# Designing a minibinder for phosphoribosyl-AMP cyclohydrolase

A tryptophan on a strand, with polar loops nearby, distinguishes this site on phosphoribosyl-AMP cyclohydrolase from Haloquadratum walsbyi.

Target sequence: MTDDAVTGSQDDAEIEIRFNSDGLVPAIAQDADSGEVLMLAYVSPTALKRTRETGQAHYYSRSREELWKKGETSGHTQHIREIRADCDADTILYLVEQTGGACHTGHQSCFYRTLDGTEVTERVFDPETVYE

Starting binder: GGGLSAEELAENRQLLQEDFIELYDTADDILYLVKEGPDSEETRALLEKLVREMYEFAEDIARLVEQFPDRREDFEMAMRVSEKLARRVEER

Backbone model:
């Protein structure tokens, strides 16, 4: 019987991401083990393609107008475990295994404070001393 | 004139956050090369380029942070980090 080969080759098409008028989509990075939301940045079609090809998170730098790979030289990379799209396919989620902290304050996540300013996570490194 | 619209402020706050993230990613690259990079002209040239880029992010942050006083302390820390790293590159 040859039905299995034909059936297996005709799975549903993958989700088409709806890039905005600037050709970008917001991307949320979330730690795949802890569930911690780490950061928000923007992704171009090229950045998404590179992310899928390499298994490493790529973004688009709006201030430099170019592709950006977090941790390219330092090794503080975000290894992709899974990429998800929201229900409208206009936001993506990078589920990642992150080396080091995502936030300049020394926290693993840039979302470390409540709206009233109370810190709700601890620093994983001291930004004042690590760069000495 | 009038102030920025709520949409414009939200856009600028997100751009400011992106610039902070990228400044510190650049700082991590600089620190790695200072500690682990080979003693070569290529490493020296790359370090000089990265220091310039770090300060370009800092300049963008300086312009944006005036709209967001709650981020001024973060900017001051970024400047201290940038100056420490620039000194380490010069001493290397």

The binder has 92 residues. Its helix 1 crosses the tryptophan, target W68, while helix 2 meets target R64 and helix 3 lies against the target's C-terminal segment. However believable, all structures and binding effects here are computed, not measured.

Each candidate edits the current lead, meaning the best design so far. Target residues are labelled as such, and all others belong to the binder.

## 1. L50K

What does a lysine do at this helix 2 position?

Result: Computed binding goes up, and L50K is carried forward. The leucine has no steady target contact, and the lysine only grazes target T73, while K84 loses its packing and salt bridge with target E132. These contacts do not explain the gain.

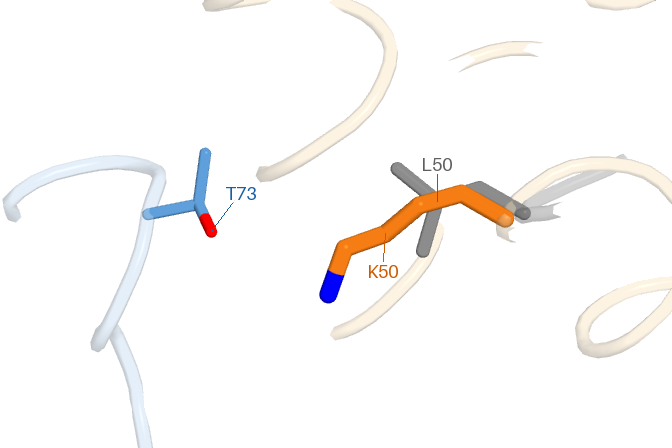
L50K beside target T73, with the old side chain gray, the new one orange and the target blue. Only one of the repeated predictions is pictured each time, with dashes for its possible hydrogen bonds; only those that persist from model to model count as bonds in the text.

## 2. L85K

How does the same exchange fare in helix 3?

Result: L85K is predicted to be severely damaging and is dropped. L85 rests against target Y131, whereas lysine finds no lasting partner. Y24 and A27 also lose that tyrosine, and F20 loses target H104, suggesting that the leucine supports a larger hydrophobic cluster.

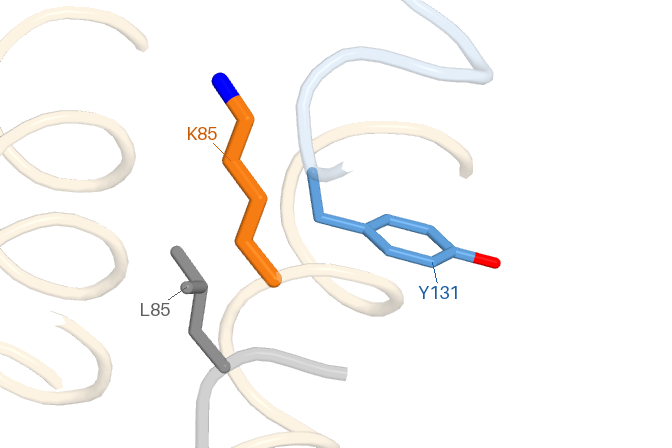
L85K with target Y131.

## 3. E18M

Can methionine replace this helix 1 glutamate?

Result: The modelled interaction gets weaker, so E18 stays. Glutamate lies against target Y42 and forms a salt bridge with target R62; methionine instead touches target A41 and W68. The new packing probably cannot repay the lost charge pair.

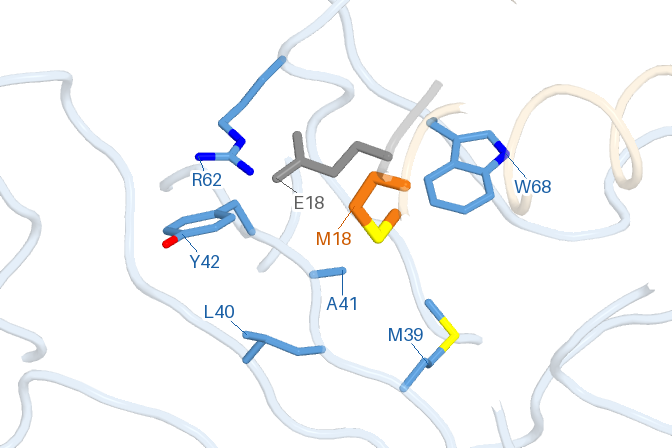
E18M among target M39, L40, A41, Y42, R62 and W68.

## 4. E11M+E22Y

What if two helix 1 acids become uncharged?

Result: Computed binding goes down, and the current lead stands. M11 merely brushes target R62, where E11 forms a salt bridge. Y22 adds packing against target Y59 but loses the hydrogen bond to target S61, and I21 slips off target W68. Either edit could be responsible.

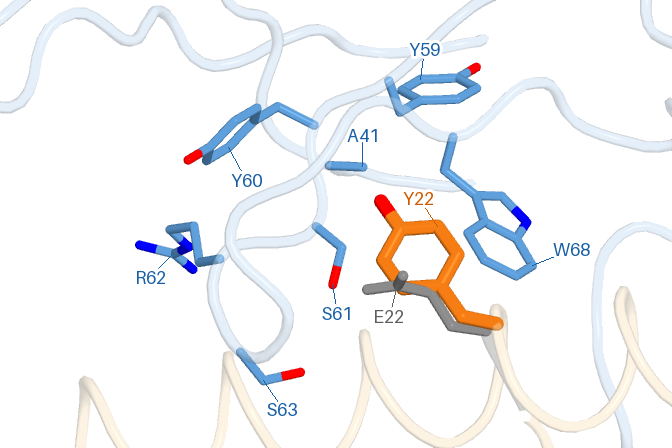
E22Y among target A41, Y59, Y60, S61, R62, S63 and W68.

## 5. E22L+R71Q

What follows from leucine in helix 1 and glutamine in helix 3?

Result: The modelled interaction gets much weaker, and neither edit is kept. L22 still meets target W68 but loses target S61, and the salt bridge from E11 to target R62 disappears. Position 71 makes only glancing contact before and after, so E22L seems the likelier cause.

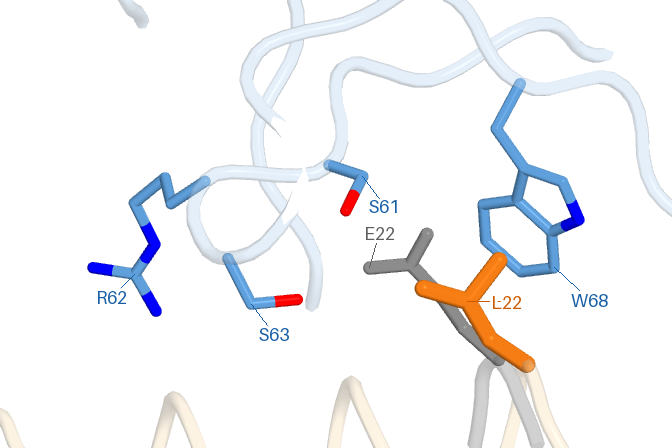
E22L with target S61, R62, S63 and W68.

## 6. L15W+F57D

What happens when helix 1 gains an aromatic residue and helix 2 loses one?

Result: Computed binding falls sharply, and the pair is discarded. W15 leans on target R62 as leucine does. D57 replaces phenylalanine's packing against target R64 with a salt bridge. That arginine may prefer a nonpolar surface, or the tryptophan may be too bulky.

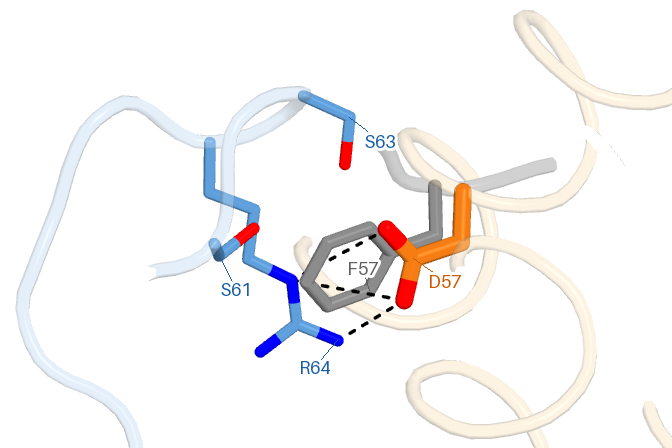
F57D with target S61, S63 and R64.

## 7. E73A

Does trimming this helix 3 glutamate matter?

Result: E73A is predicted to be tolerated, with no clear gain, so the current lead remains. Neither side chain makes steady contact with the target.

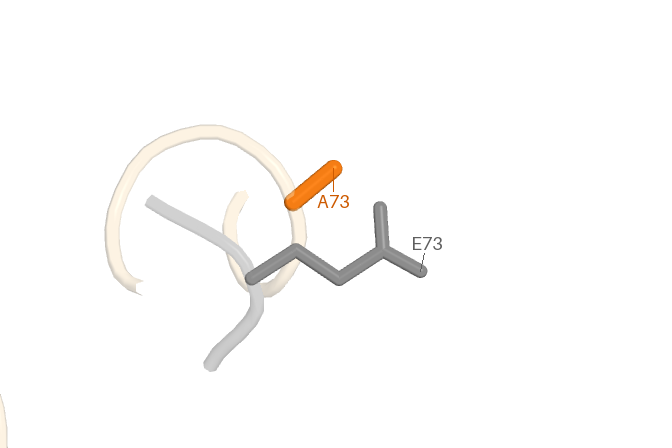
E73A, with no target residue near enough to draw.

## 8. I21L+E22M

How do leucine and methionine fare side by side in helix 1?

Result: Together they are predicted to be highly damaging and are dropped. I21 reaches target M39, W68 and C110, but leucine retains only the tryptophan. M22 lies against target S61, R64 and W68 without glutamate's hydrogen bond. Both altered shape and lost polarity may contribute.

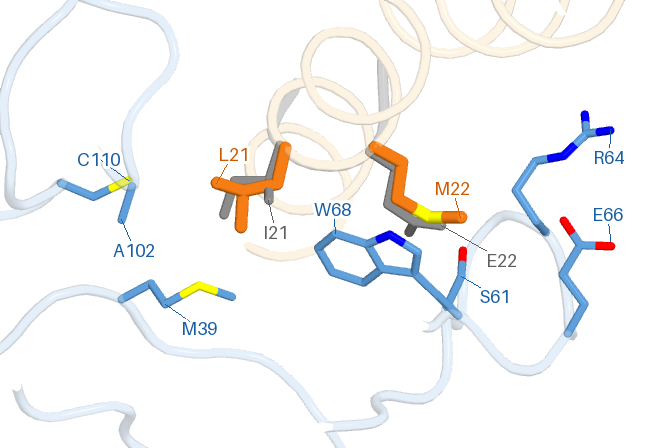
I21L+E22M among target M39, S61, R64, E66, W68, A102 and C110.

## 9. I21V+E22P

What about valine and proline at those positions?

Result: Computed binding goes far down, leaving the current lead in place. The shorter valine loses target C110, proline loses target S61, and D25 no longer hydrogen-bonds to target W68. Proline, lacking a backbone amide hydrogen, may also distort the helix.

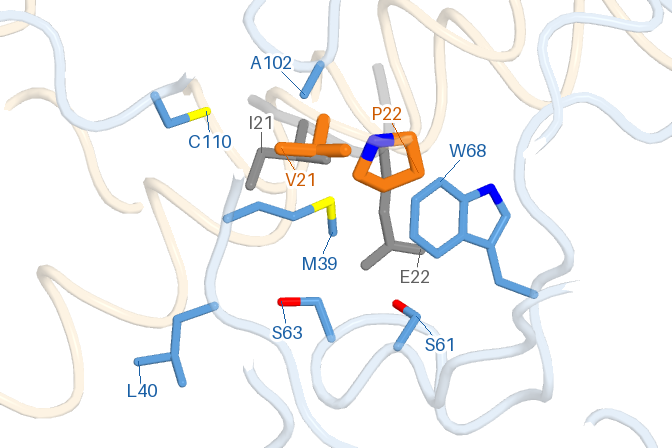
I21V+E22P among target M39, L40, S61, S63, W68, A102 and C110.

## 10. L23F

What does a ring do one position further along?

Result: The modelled interaction is essentially unchanged, and L23 stays. Despite sitting on the main contact helix, neither leucine nor phenylalanine engages the target consistently.

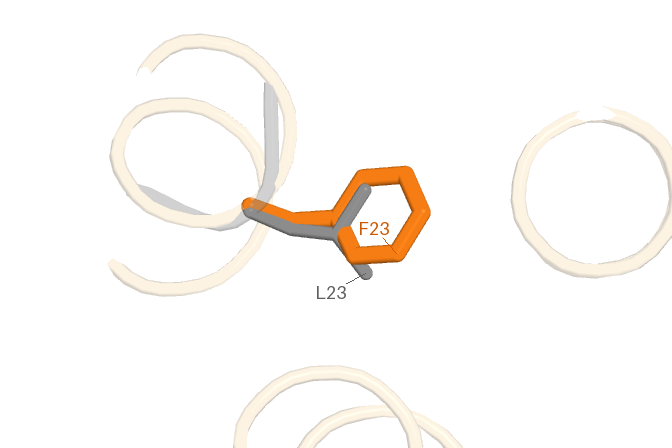
L23F, with no target residue within drawing distance.

## 11. Q14W+D28Q

How does helix 1 respond to two larger side chains?

Result: The pair is predicted to be damaging and is set aside. W14 keeps glutamine's packing against target L40. D28 hydrogen-bonds to target H76 and Y131, whereas Q28 bonds to and presses against target H76 and H104. The contacts offer no clear reason for the decline.

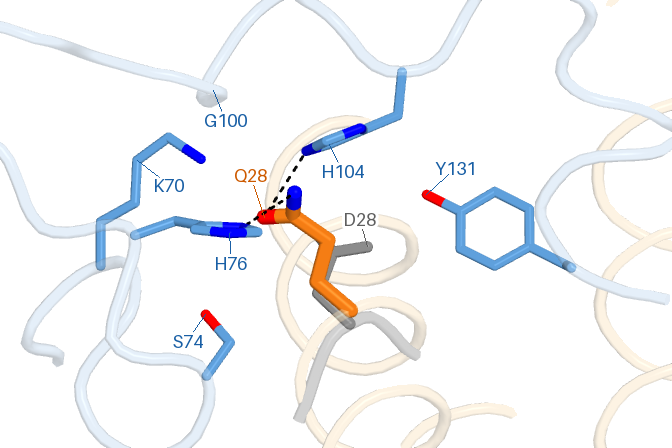
D28Q among target K70, S74, H76, G100, H104 and Y131.

## 12. Q17L+E22S

What do leucine and a small hydroxyl side chain bring to helix 1?

Result: Computed binding drops steeply, and both edits are rejected. In the current lead, Q17 skims target C110 and E22 engages target S61 and W68. The candidate cannot be placed reliably, so its contacts are unknown. Serine may be too short to stand in for glutamate.

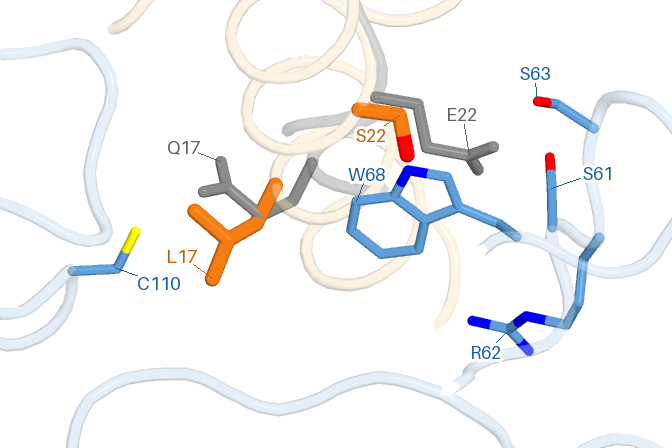
Q17L+E22S with target S61, R62, S63, W68 and C110.

## 13. D60E+E90A

What if an acid lengthens in helix 2 and another disappears from helix 3?

Result: Computed binding stays about level, so neither edit is adopted. E60 turns a faint contact with target S63 into a hydrogen bond, while position 90 has no steady target partner either way. An added hydrogen bond need not improve a design.

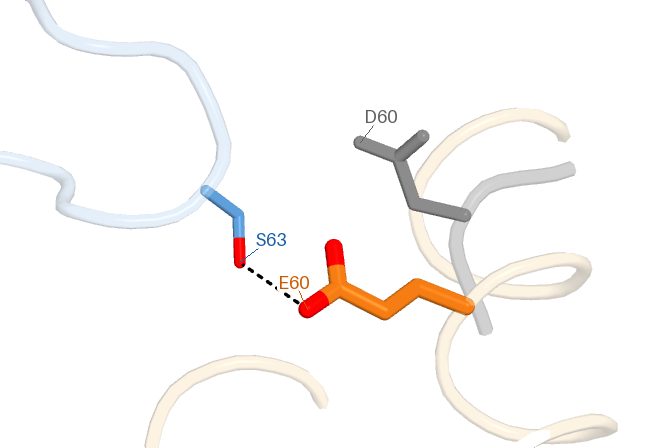
D60E beside target S63.

## 14. I21S+D28F

Can helix 1 rearrange its polar and hydrophobic positions?

Result: The modelled interaction gets far weaker, and the current lead is retained. No dependable bound arrangement emerges. Plausibly, serine cannot fill isoleucine's place against target M39, W68 and C110, and phenylalanine cannot supply aspartate's hydrogen bonds to target H76 and Y131.

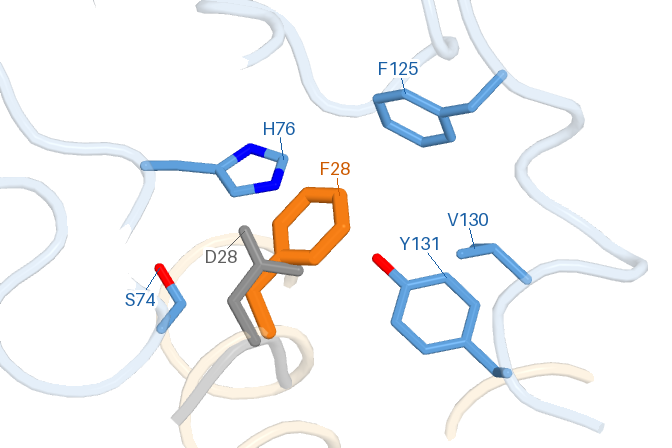
D28F with target S74, H76, F125, V130 and Y131.

## 15. E11D+K84I

What comes of a shorter acid in helix 1 and isoleucine in helix 3?

Result: The pair is predicted to be advantageous and joins L50K in the current lead. D11 preserves the salt bridge to target R62. I84 trades lysine's hydrogen bond to the backbone of target E128 for packing against target E132, and R88 gains a hydrogen bond to the backbone of target Y131. A closer fit there may help, though neither edit is tested alone.

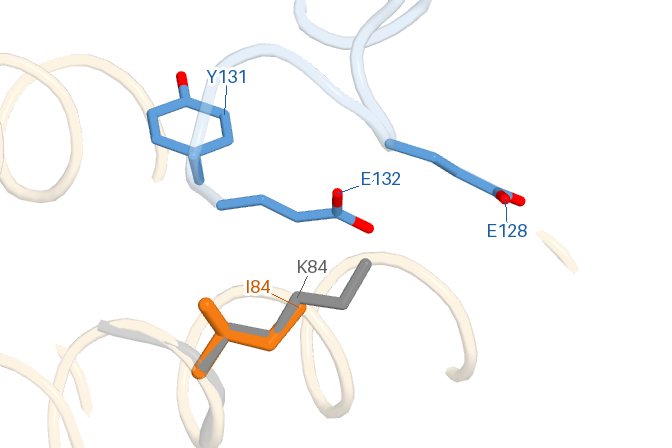
K84I with target E128, Y131 and E132.

## 16. L31I+E53I

How does an isoleucine in each of helices 1 and 2 fare?

Result: The modelled interaction gets stronger, and both edits are kept. I31 retains target Y131 but loses target V130. E53 sits near the like-charged target E66, whereas I53 rests against target R64. Elsewhere, K35 gains a hydrogen bond to the backbone of target E132, K50 settles against target T73, and D74 pairs with target R113. Relief of repulsion is a reasonable explanation, but the edits' contributions cannot be separated.

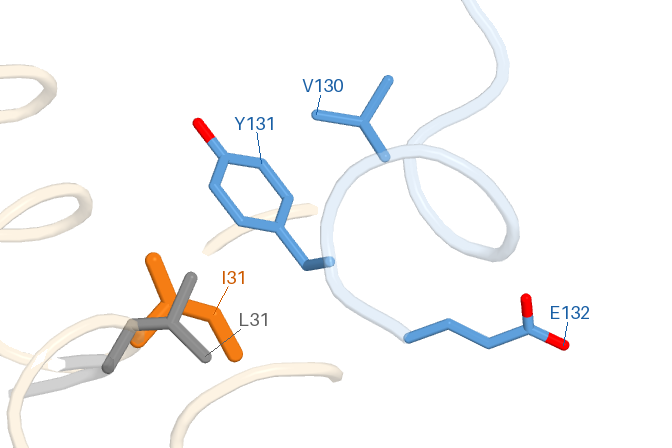
L31I with target V130, Y131 and E132.

## What this target wants

The best design is candidate 16, carrying E11D+L31I+L50K+E53I+K84I. Its predicted binding is far better than that of the starting binder, and its interface is modelled with confidence.

Final sequence: GGGLSAEELADNRQLLQEDFIELYDTADDIIYLVKEGPDSEETRALLEKKVRIMYEFAEDIARLVEQFPDRREDFEMAMRVSEILARRVEER

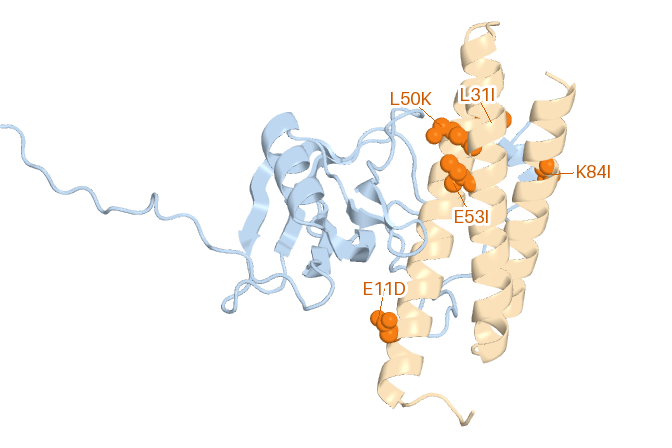
The final complex, with the target pale blue, the binder pale orange and side chains that differ from the start as orange spheres.

The predictions favor a helix 1 that combines close packing with polar partners: isoleucine at 21 against target M39, W68 and C110, glutamate at 22 for target S61, acids at 11 and 18 for target R62, and aspartate at 28 for target H76. Every candidate replacing I21, E22 or D28 fares worse, although each carries a second edit.

Around this core, they favor nonpolar side chains at 53 and 57 against target R64, at 31 and 85 against target Y131, and at 84, which in the final design meets target P127 and E128. Positions 23, 60, 73 and 90 tolerate the edits tried.

The clearest predicted penalties from single edits come from putting lysine at 85 and methionine at 18. The predictions also discourage trading established packing for a salt bridge on the assumption that it must help.